# Shaping a minibinder against a protein-tyrosine-phosphatase

The target is a protein-tyrosine-phosphatase from Zetaproteobacteria. Its site consists largely of loops, with a hydrophobic stretch flanked by charged residues.

Target sequence: MFMPTPIMMVCAGNICRSPFAEFYMRKALAEKGIEGEVFSRGLLLMPGKRVPEKGLKVALEFGVDMSTHMSQALLAPDMDRAALVLVMEPDQRQHLMKKRPEHLGKVMLLSQPCGGKVVDDPMGRSEETFRRVYGEIATCVDAWVKRF

Starting binder, 93 residues: MSDEEIDRRYRREIFRLALAMEDEVIELSNKTPSPSKRYIARAAYYEVIQKLYEGLRAIRRISNSERRRAAFQALRSRLRGALERLRAFLRRR

This is the structural model for those sequences.
Amino acid sequence: MFMPTPIMMVCAGNICRSPFAEFYMRKALAEKGIEGEVFSRGLLLMPGKRVPEKGLKVALEFGVDMSTHMSQALLAPDMDRAALVLVMEPDQRQHLMKKRPEHLGKVMLLSQPCGGKVVDDPMGRSEETFRRVYGEIATCVDAWVKRF
Amino acid sequence: MSDEEIDRRYRREIFRLALAMEDEVIELSNKTPSPSKRYIARAAYYEVIQKLYEGLRAIRRISNSERRRAAFQALRSRLRGALERLRAFLRRR
């Protein structure tokens, strides 16, 4: 039982999905008394964006407060530092593998322990959609934490 | 194929295109000897990405599937056009 640390959560913008995965995993690790660092980044250059109001509201239903989150773009030092990189979609994994082939072994789908399904982008969708997506992320994060 | 599956496919295609274009714009910017042109191109690329997110978000408010597909195609075309203009700008003396 060994947590790879740090774990970097990655989505396209670092606005909706990867911040929730980050904050939820940090909470789950604390609840199990597991030490480790989690952070998140976006593949597109979209720094300084907050989680949308719907995302902040729905995340509180999962015990997660993302109000301090500001989006950050993924930079090369982040890839070097991370022990495990968890992405939301297969295309995102393919992009990182093509761009950073030296890091092939540490890039995996967040949903790998849950059947490998795509985690949809909820931006611009209803609260119900945010709740479904965040529930999927929470399930996948819990499955990862169980492995630690 | 459901409307949600079609939406997902278009969004993946557009994000894949944006990521590939980002790599090319960065490469061309690194080859440009003018610091002011590099700065202008980075600012313009940043604006392109911001408008991409605004467009993708706006498309989710379109209920009619034919209009939504047309909007995706228009957004993709605008993204390619913006990249072509940036590419041309960075290659000029």

The binder meets the site with its first two helices. Every structure and binding verdict here comes from modeling, with nothing measured. Each variant carries replacements in the binder and is compared with the template, the best design so far.

## The polar contacts around the site

What does R8M do to the starting design?

It is predicted to impair binding. Arg8, on helix 1, forms a salt bridge with target Asp120, and with methionine there the model finds no reliable placement for the binder. The positive charge probably helps anchor this helix.

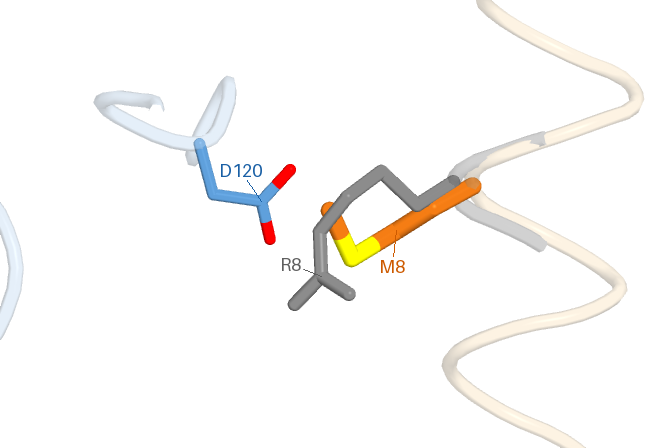
R8M beside target Asp120, with the old side chain gray, the new one orange and target residues blue. Dashes in these pictures mark polar contacts in a single prediction; the text follows the consensus of the predictions, so the two can differ.

How do E22Q and Q50D fare together?

The variant is a better predicted binder and becomes the template. Glu22 only grazes target Leu43, Leu44 and Leu45, whereas Gln22 hydrogen-bonds to the backbone of Leu43 and Leu45 and packs against Leu44 and Leu45. Its amide can donate hydrogen bonds, which a carboxylate cannot. On helix 2, Asp50 turns a hydrogen bond with target Lys49 into a salt bridge. Either replacement could be responsible.

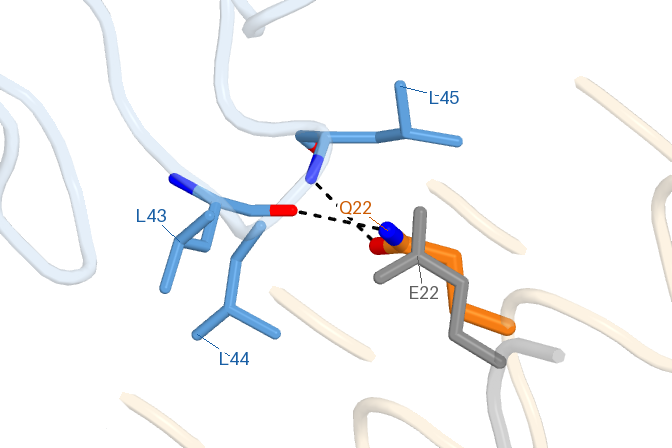
E22Q with target Leu43, Leu44 and Leu45.

What about R12G with Q22N?

This pair is predicted to bind far worse, and no trustworthy complex emerges. Glycine removes Arg12's salt bridge to target Asp91 and may loosen the helix. Asparagine, shorter than glutamine, may not reach the target backbone.

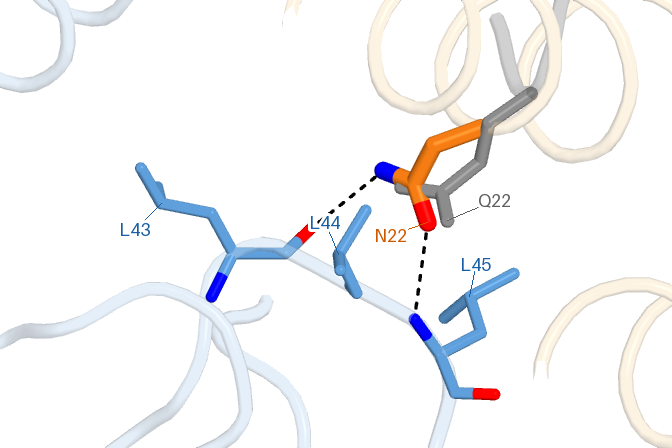
Q22N near target Leu43, Leu44 and Leu45.

What happens with R60Y on helix 2?

It is expected to enhance affinity and is carried forward. Arg60 hydrogen-bonds to the backbone of target Asp121 and Met123, but lies near the like charge of target Arg125. Tyrosine gives up those bonds and packs against Gly124 and Arg125, so relief from repulsion may outweigh the loss.

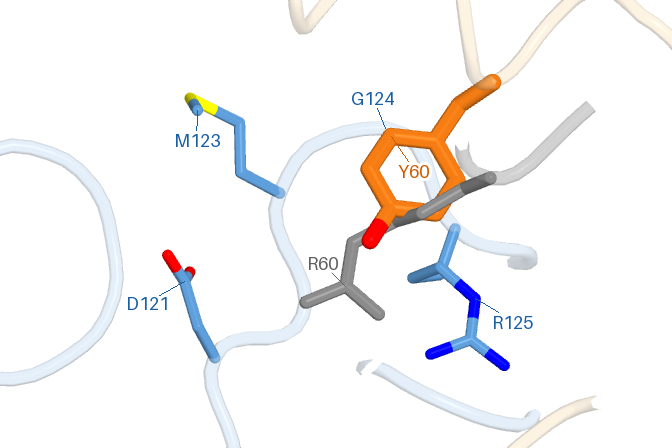
R60Y with target Asp121, Met123, Gly124 and Arg125.

## Helix 1 at the target's leucines

How does the template respond to E4F and L19H?

The combination is computed to be strongly unfavorable, leaving the binder's position uncertain. Glu4 forms salt bridges with target Arg125 and Arg132, which phenylalanine cannot do. Leu19 rests against target Leu43, Leu44 and His95, a largely nonpolar patch that may suit histidine less well.

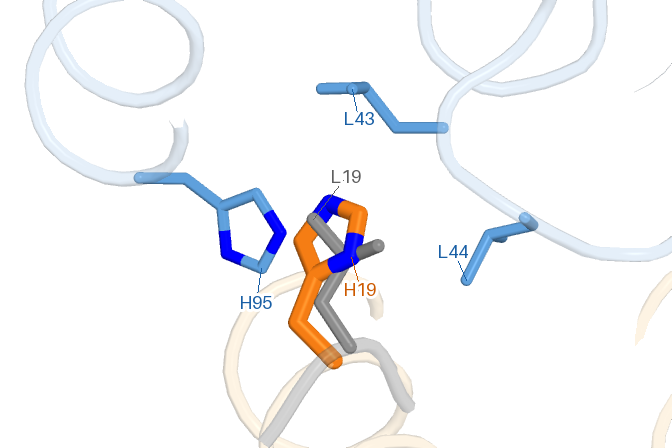
L19H near target Leu43, Leu44 and His95.

And to R12Y with L19R?

This variant is a far poorer predicted binder, again without a dependable docked structure. Tyrosine cannot keep the salt bridges that Arg12 now makes with target Glu89 and Asp120, while Arg19 would bring a charge beside the target's leucines. Their separate effects are unknown.

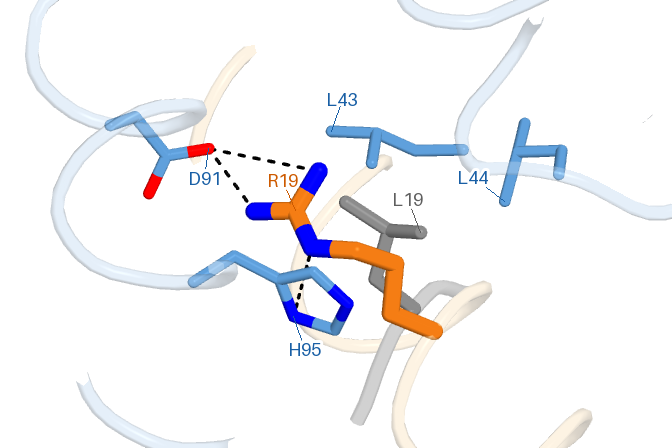
L19R with target Leu43, Leu44, Asp91 and His95.

What comes of combining L19Y, I49L, L52M and R57I?

The set is predicted to improve binding, and all four enter the template. Tyr19 keeps leucine's target partners. On helix 2, Leu49 touches target Leu44 and Leu45 as well as Met46, which Ile49 already reaches. Ile57 meets target Gly124, where Arg57 has no lasting contact, and Met52 only brushes the target. Broader nonpolar packing is a plausible shared explanation.

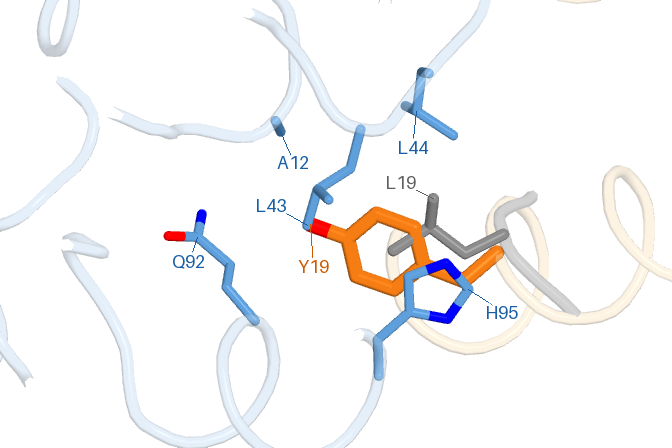
L19Y among target Ala12, Leu43, Leu44, Gln92 and His95.

## The Arg125 edge and the hydrophobic center

What is the effect of E4D with Y60R?

Predicted binding is essentially unchanged, so the template stays. Asp4 loses glutamate's salt bridges but also escapes the like charge of target Asp120. Arg60 regains its hydrogen bonds to the target backbone, along with its closeness to Arg125. Gains and losses may cancel.

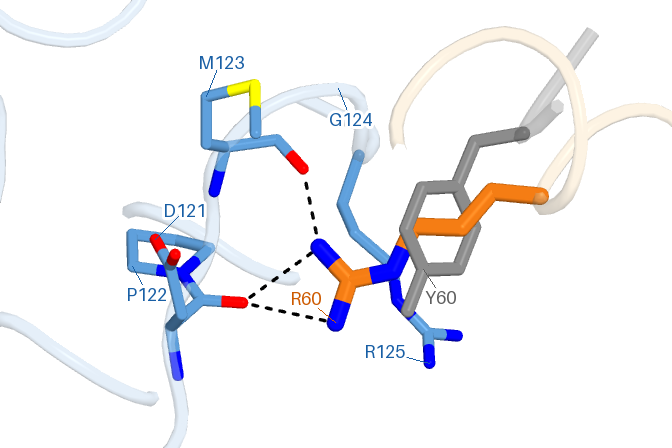
Y60R beside target Asp121, Pro122, Met123, Gly124 and Arg125.

Where do F15E and L49Y lead?

They are expected to reduce affinity sharply. Phe15 packs against target Ala12 and Leu44, whereas glutamate loses that packing and sits near the negative charges of target Glu89 and Asp121. Tyr49 keeps target Leu44 and Met46 but loses Leu45. The charge clash looks costly, though it is not tested alone.

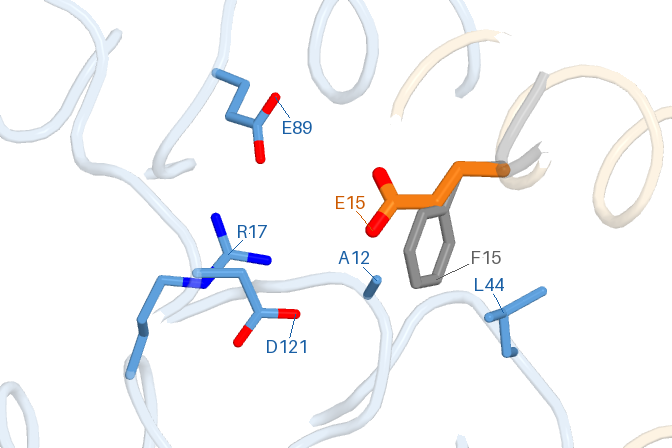
F15E among target Ala12, Arg17, Leu44, Glu89 and Asp121.

How does E4D fare when paired with Y45H?

The variant is predicted to bind better and takes over as the template. Asp4 here keeps a salt bridge to target Arg125, drops the one to Arg132 and avoids Asp120. His45, on helix 2, touches target Leu45 more lightly than tyrosine does. Binder Arg11 also gains a salt bridge to target Glu89. Better charge matching may help, but neither replacement can be singled out.

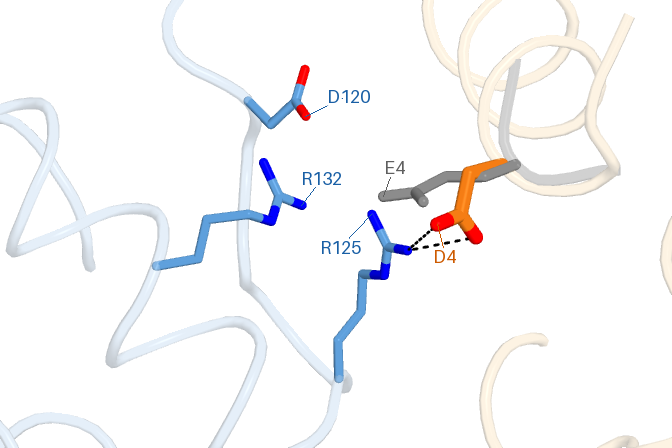
E4D with target Asp120, Arg125 and Arg132.

What does Y60K do?

It is computed to be unfavorable. Like tyrosine, lysine lies against target Arg125, but it brings a like charge, and binder Asp4 loses its bridge to that residue. Repulsion is a likely cause, without the backbone hydrogen bonds that may partly compensate for arginine at this position.

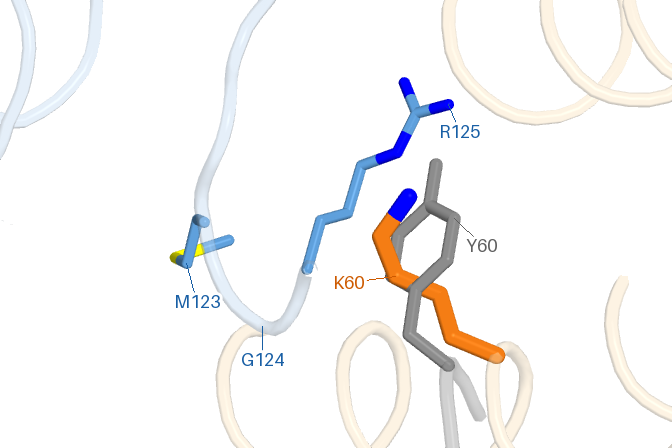
Y60K next to target Met123, Gly124 and Arg125.

## Along the face of helix 2

What follows from Y39E and Y53Q?

Together they are predicted to improve binding, and both are kept. Neither residue at position 39 holds a contact with the target. Gln53 retains tyrosine's packing on target Met46 and Met123 but loses Ile15 and Lys49, while binder Ile57 takes over from Leu56 against Met123. These contacts do not explain the gain.

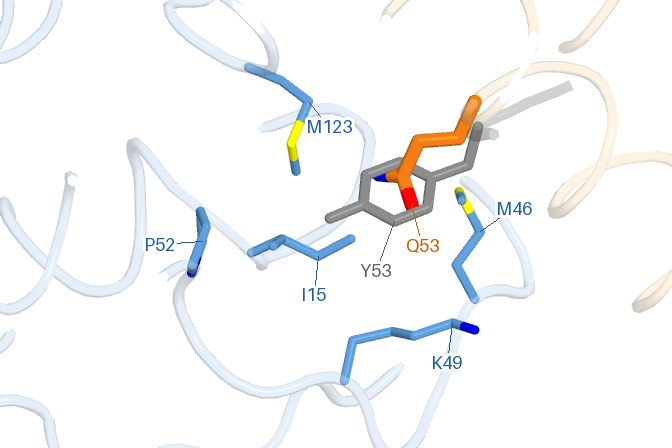
Y53Q with target Ile15, Met46, Lys49, Pro52 and Met123.

How do Y19R and D50Y compare with the template?

They yield a much poorer predicted binder. Arg19 gains a salt bridge to target Asp91 and still touches His95, but abandons Leu43 and Leu44. Tyr50 loses the bridge to target Lys49 and finds no stable partner. The new charge pair seems a poor exchange for what the two positions give up.

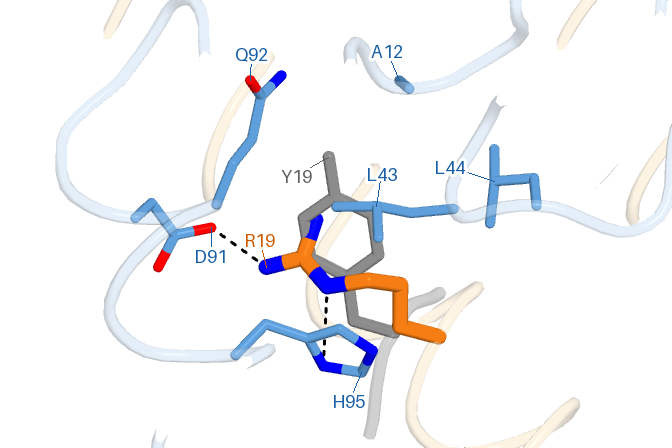
Y19R among target Ala12, Leu43, Leu44, Asp91, Gln92 and His95.

What about Y46I alone?

It is expected to enhance affinity and joins the template. Isoleucine packs against target Leu45 and Pro47, just as tyrosine does. Around it, binder Arg42 and His45 gain contact with target Leu45, and binder Leu49 with target Leu44, while Gln22 and Ile26 lose touch with Leu45. The smaller side chain may let helix 2 settle more snugly on this loop.

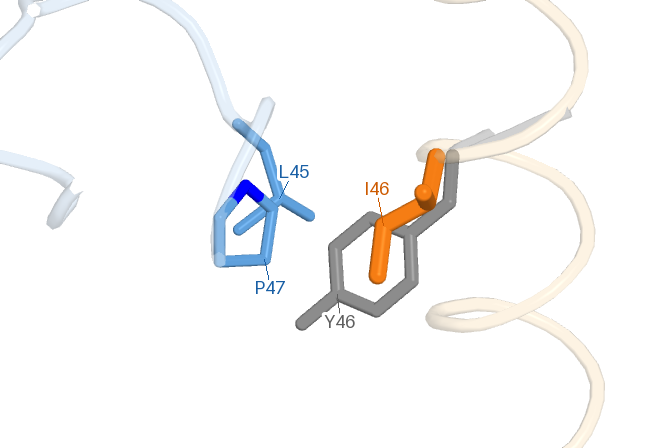
Y46I against target Leu45 and Pro47.

## The acidic patch and the loop margins

What do R11S and Y60H do together?

They leave predicted affinity about level, and neither is adopted. Serine loses Arg11's salt bridges to target Glu89 and Asp121, but also its closeness to the positive Arg17, so these effects may balance. His60 packs against target Arg125 as tyrosine does, suggesting that another mostly neutral ring can serve.

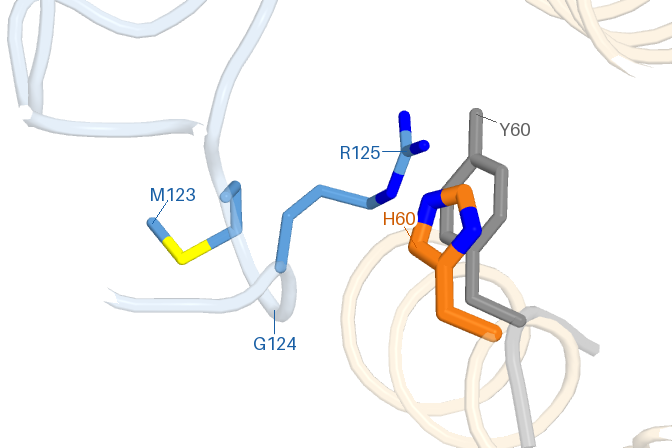
Y60H near target Met123, Gly124 and Arg125.

What is the result of R8Q with Q22I?

The variant is predicted to bind worse. Gln8 barely reaches target Asp120, with which arginine forms a salt bridge. Ile22 still packs against target Leu44, but its side chain cannot hydrogen-bond to the backbone of Leu43 and Leu45. Both losses may count, and the first echoes R8M.

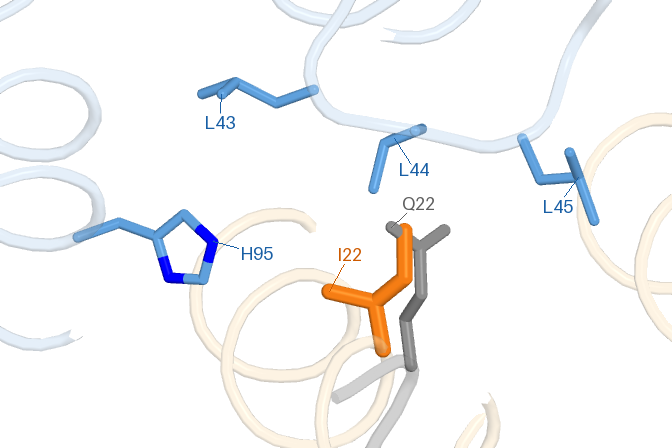
Q22I with target Leu43, Leu44, Leu45 and His95.

How does D50N fare?

It makes little difference to predicted binding, and Asp50 stays. Asparagine gives up the salt bridge to target Lys49 and only skims Met46 and Lys49. That bridge therefore seems dispensable here, which hints that E22Q matters more than Q50D in their joint variant.

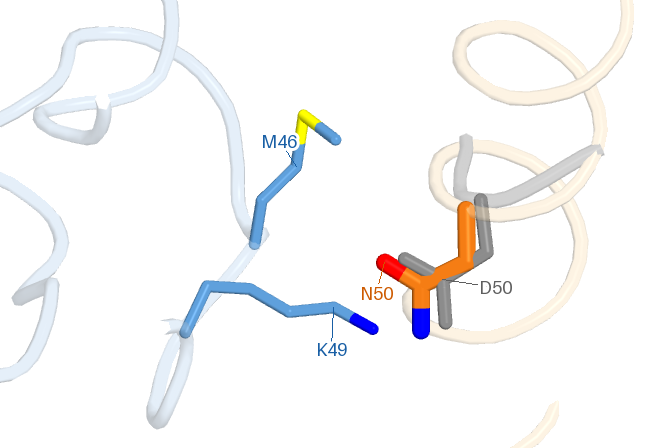
D50N beside target Met46 and Lys49.

## The whole interface

The best design is the template that arises from Y46I. Relative to the start it carries E4D, L19Y, E22Q, Y39E, Y45H, Y46I, I49L, Q50D, L52M, Y53Q, R57I and R60Y. It is predicted to bind far better, with a confidently modeled interface.

Final binder: MSDDEIDRRYRREIFRLAYAMQDEVIELSNKTPSPSKREIARAAHIEVLDKMQEGLIAIYRISNSERRRAAFQALRSRLRGALERLRAFLRRR

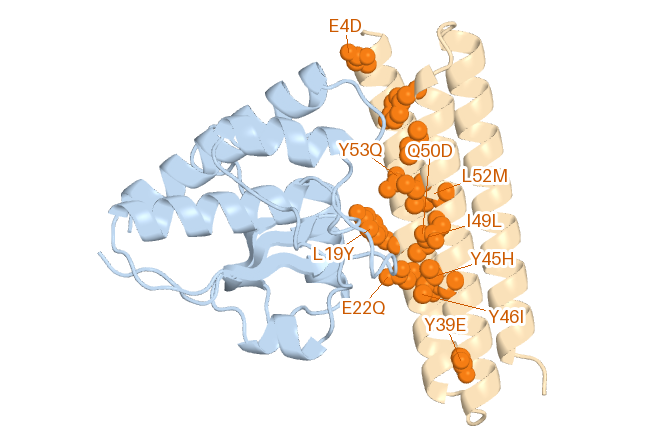
The final complex, with the target pale blue, the binder pale orange and side chains that differ from the start as orange spheres.

What does this target want from a binder?

The predictions favor nonpolar cover for the target loop from Leu43 to Pro47, supplied by binder Phe15, Tyr19, Ile46 and Leu49, with Gln22 hydrogen-bonding to the loop's backbone. Binder Gln53 and Ile57 cover target Met123, and an uncharged ring at position 60 suits target Arg125.

Around this center, they favor arginine at binder position 8, facing target Asp120. Binder Arg12 and Arg16 meet target Asp91, and binder Asp23 pairs with target Lys99, although none of these is tested alone. The salt bridges from positions 11 and 50 appear less important.

The predictions argue against removing the charge at position 8 or putting lysine at 60. From combined replacements only, they also caution against charge at 15 or 19, giving up Arg12, and shortening Gln22 or making it nonpolar.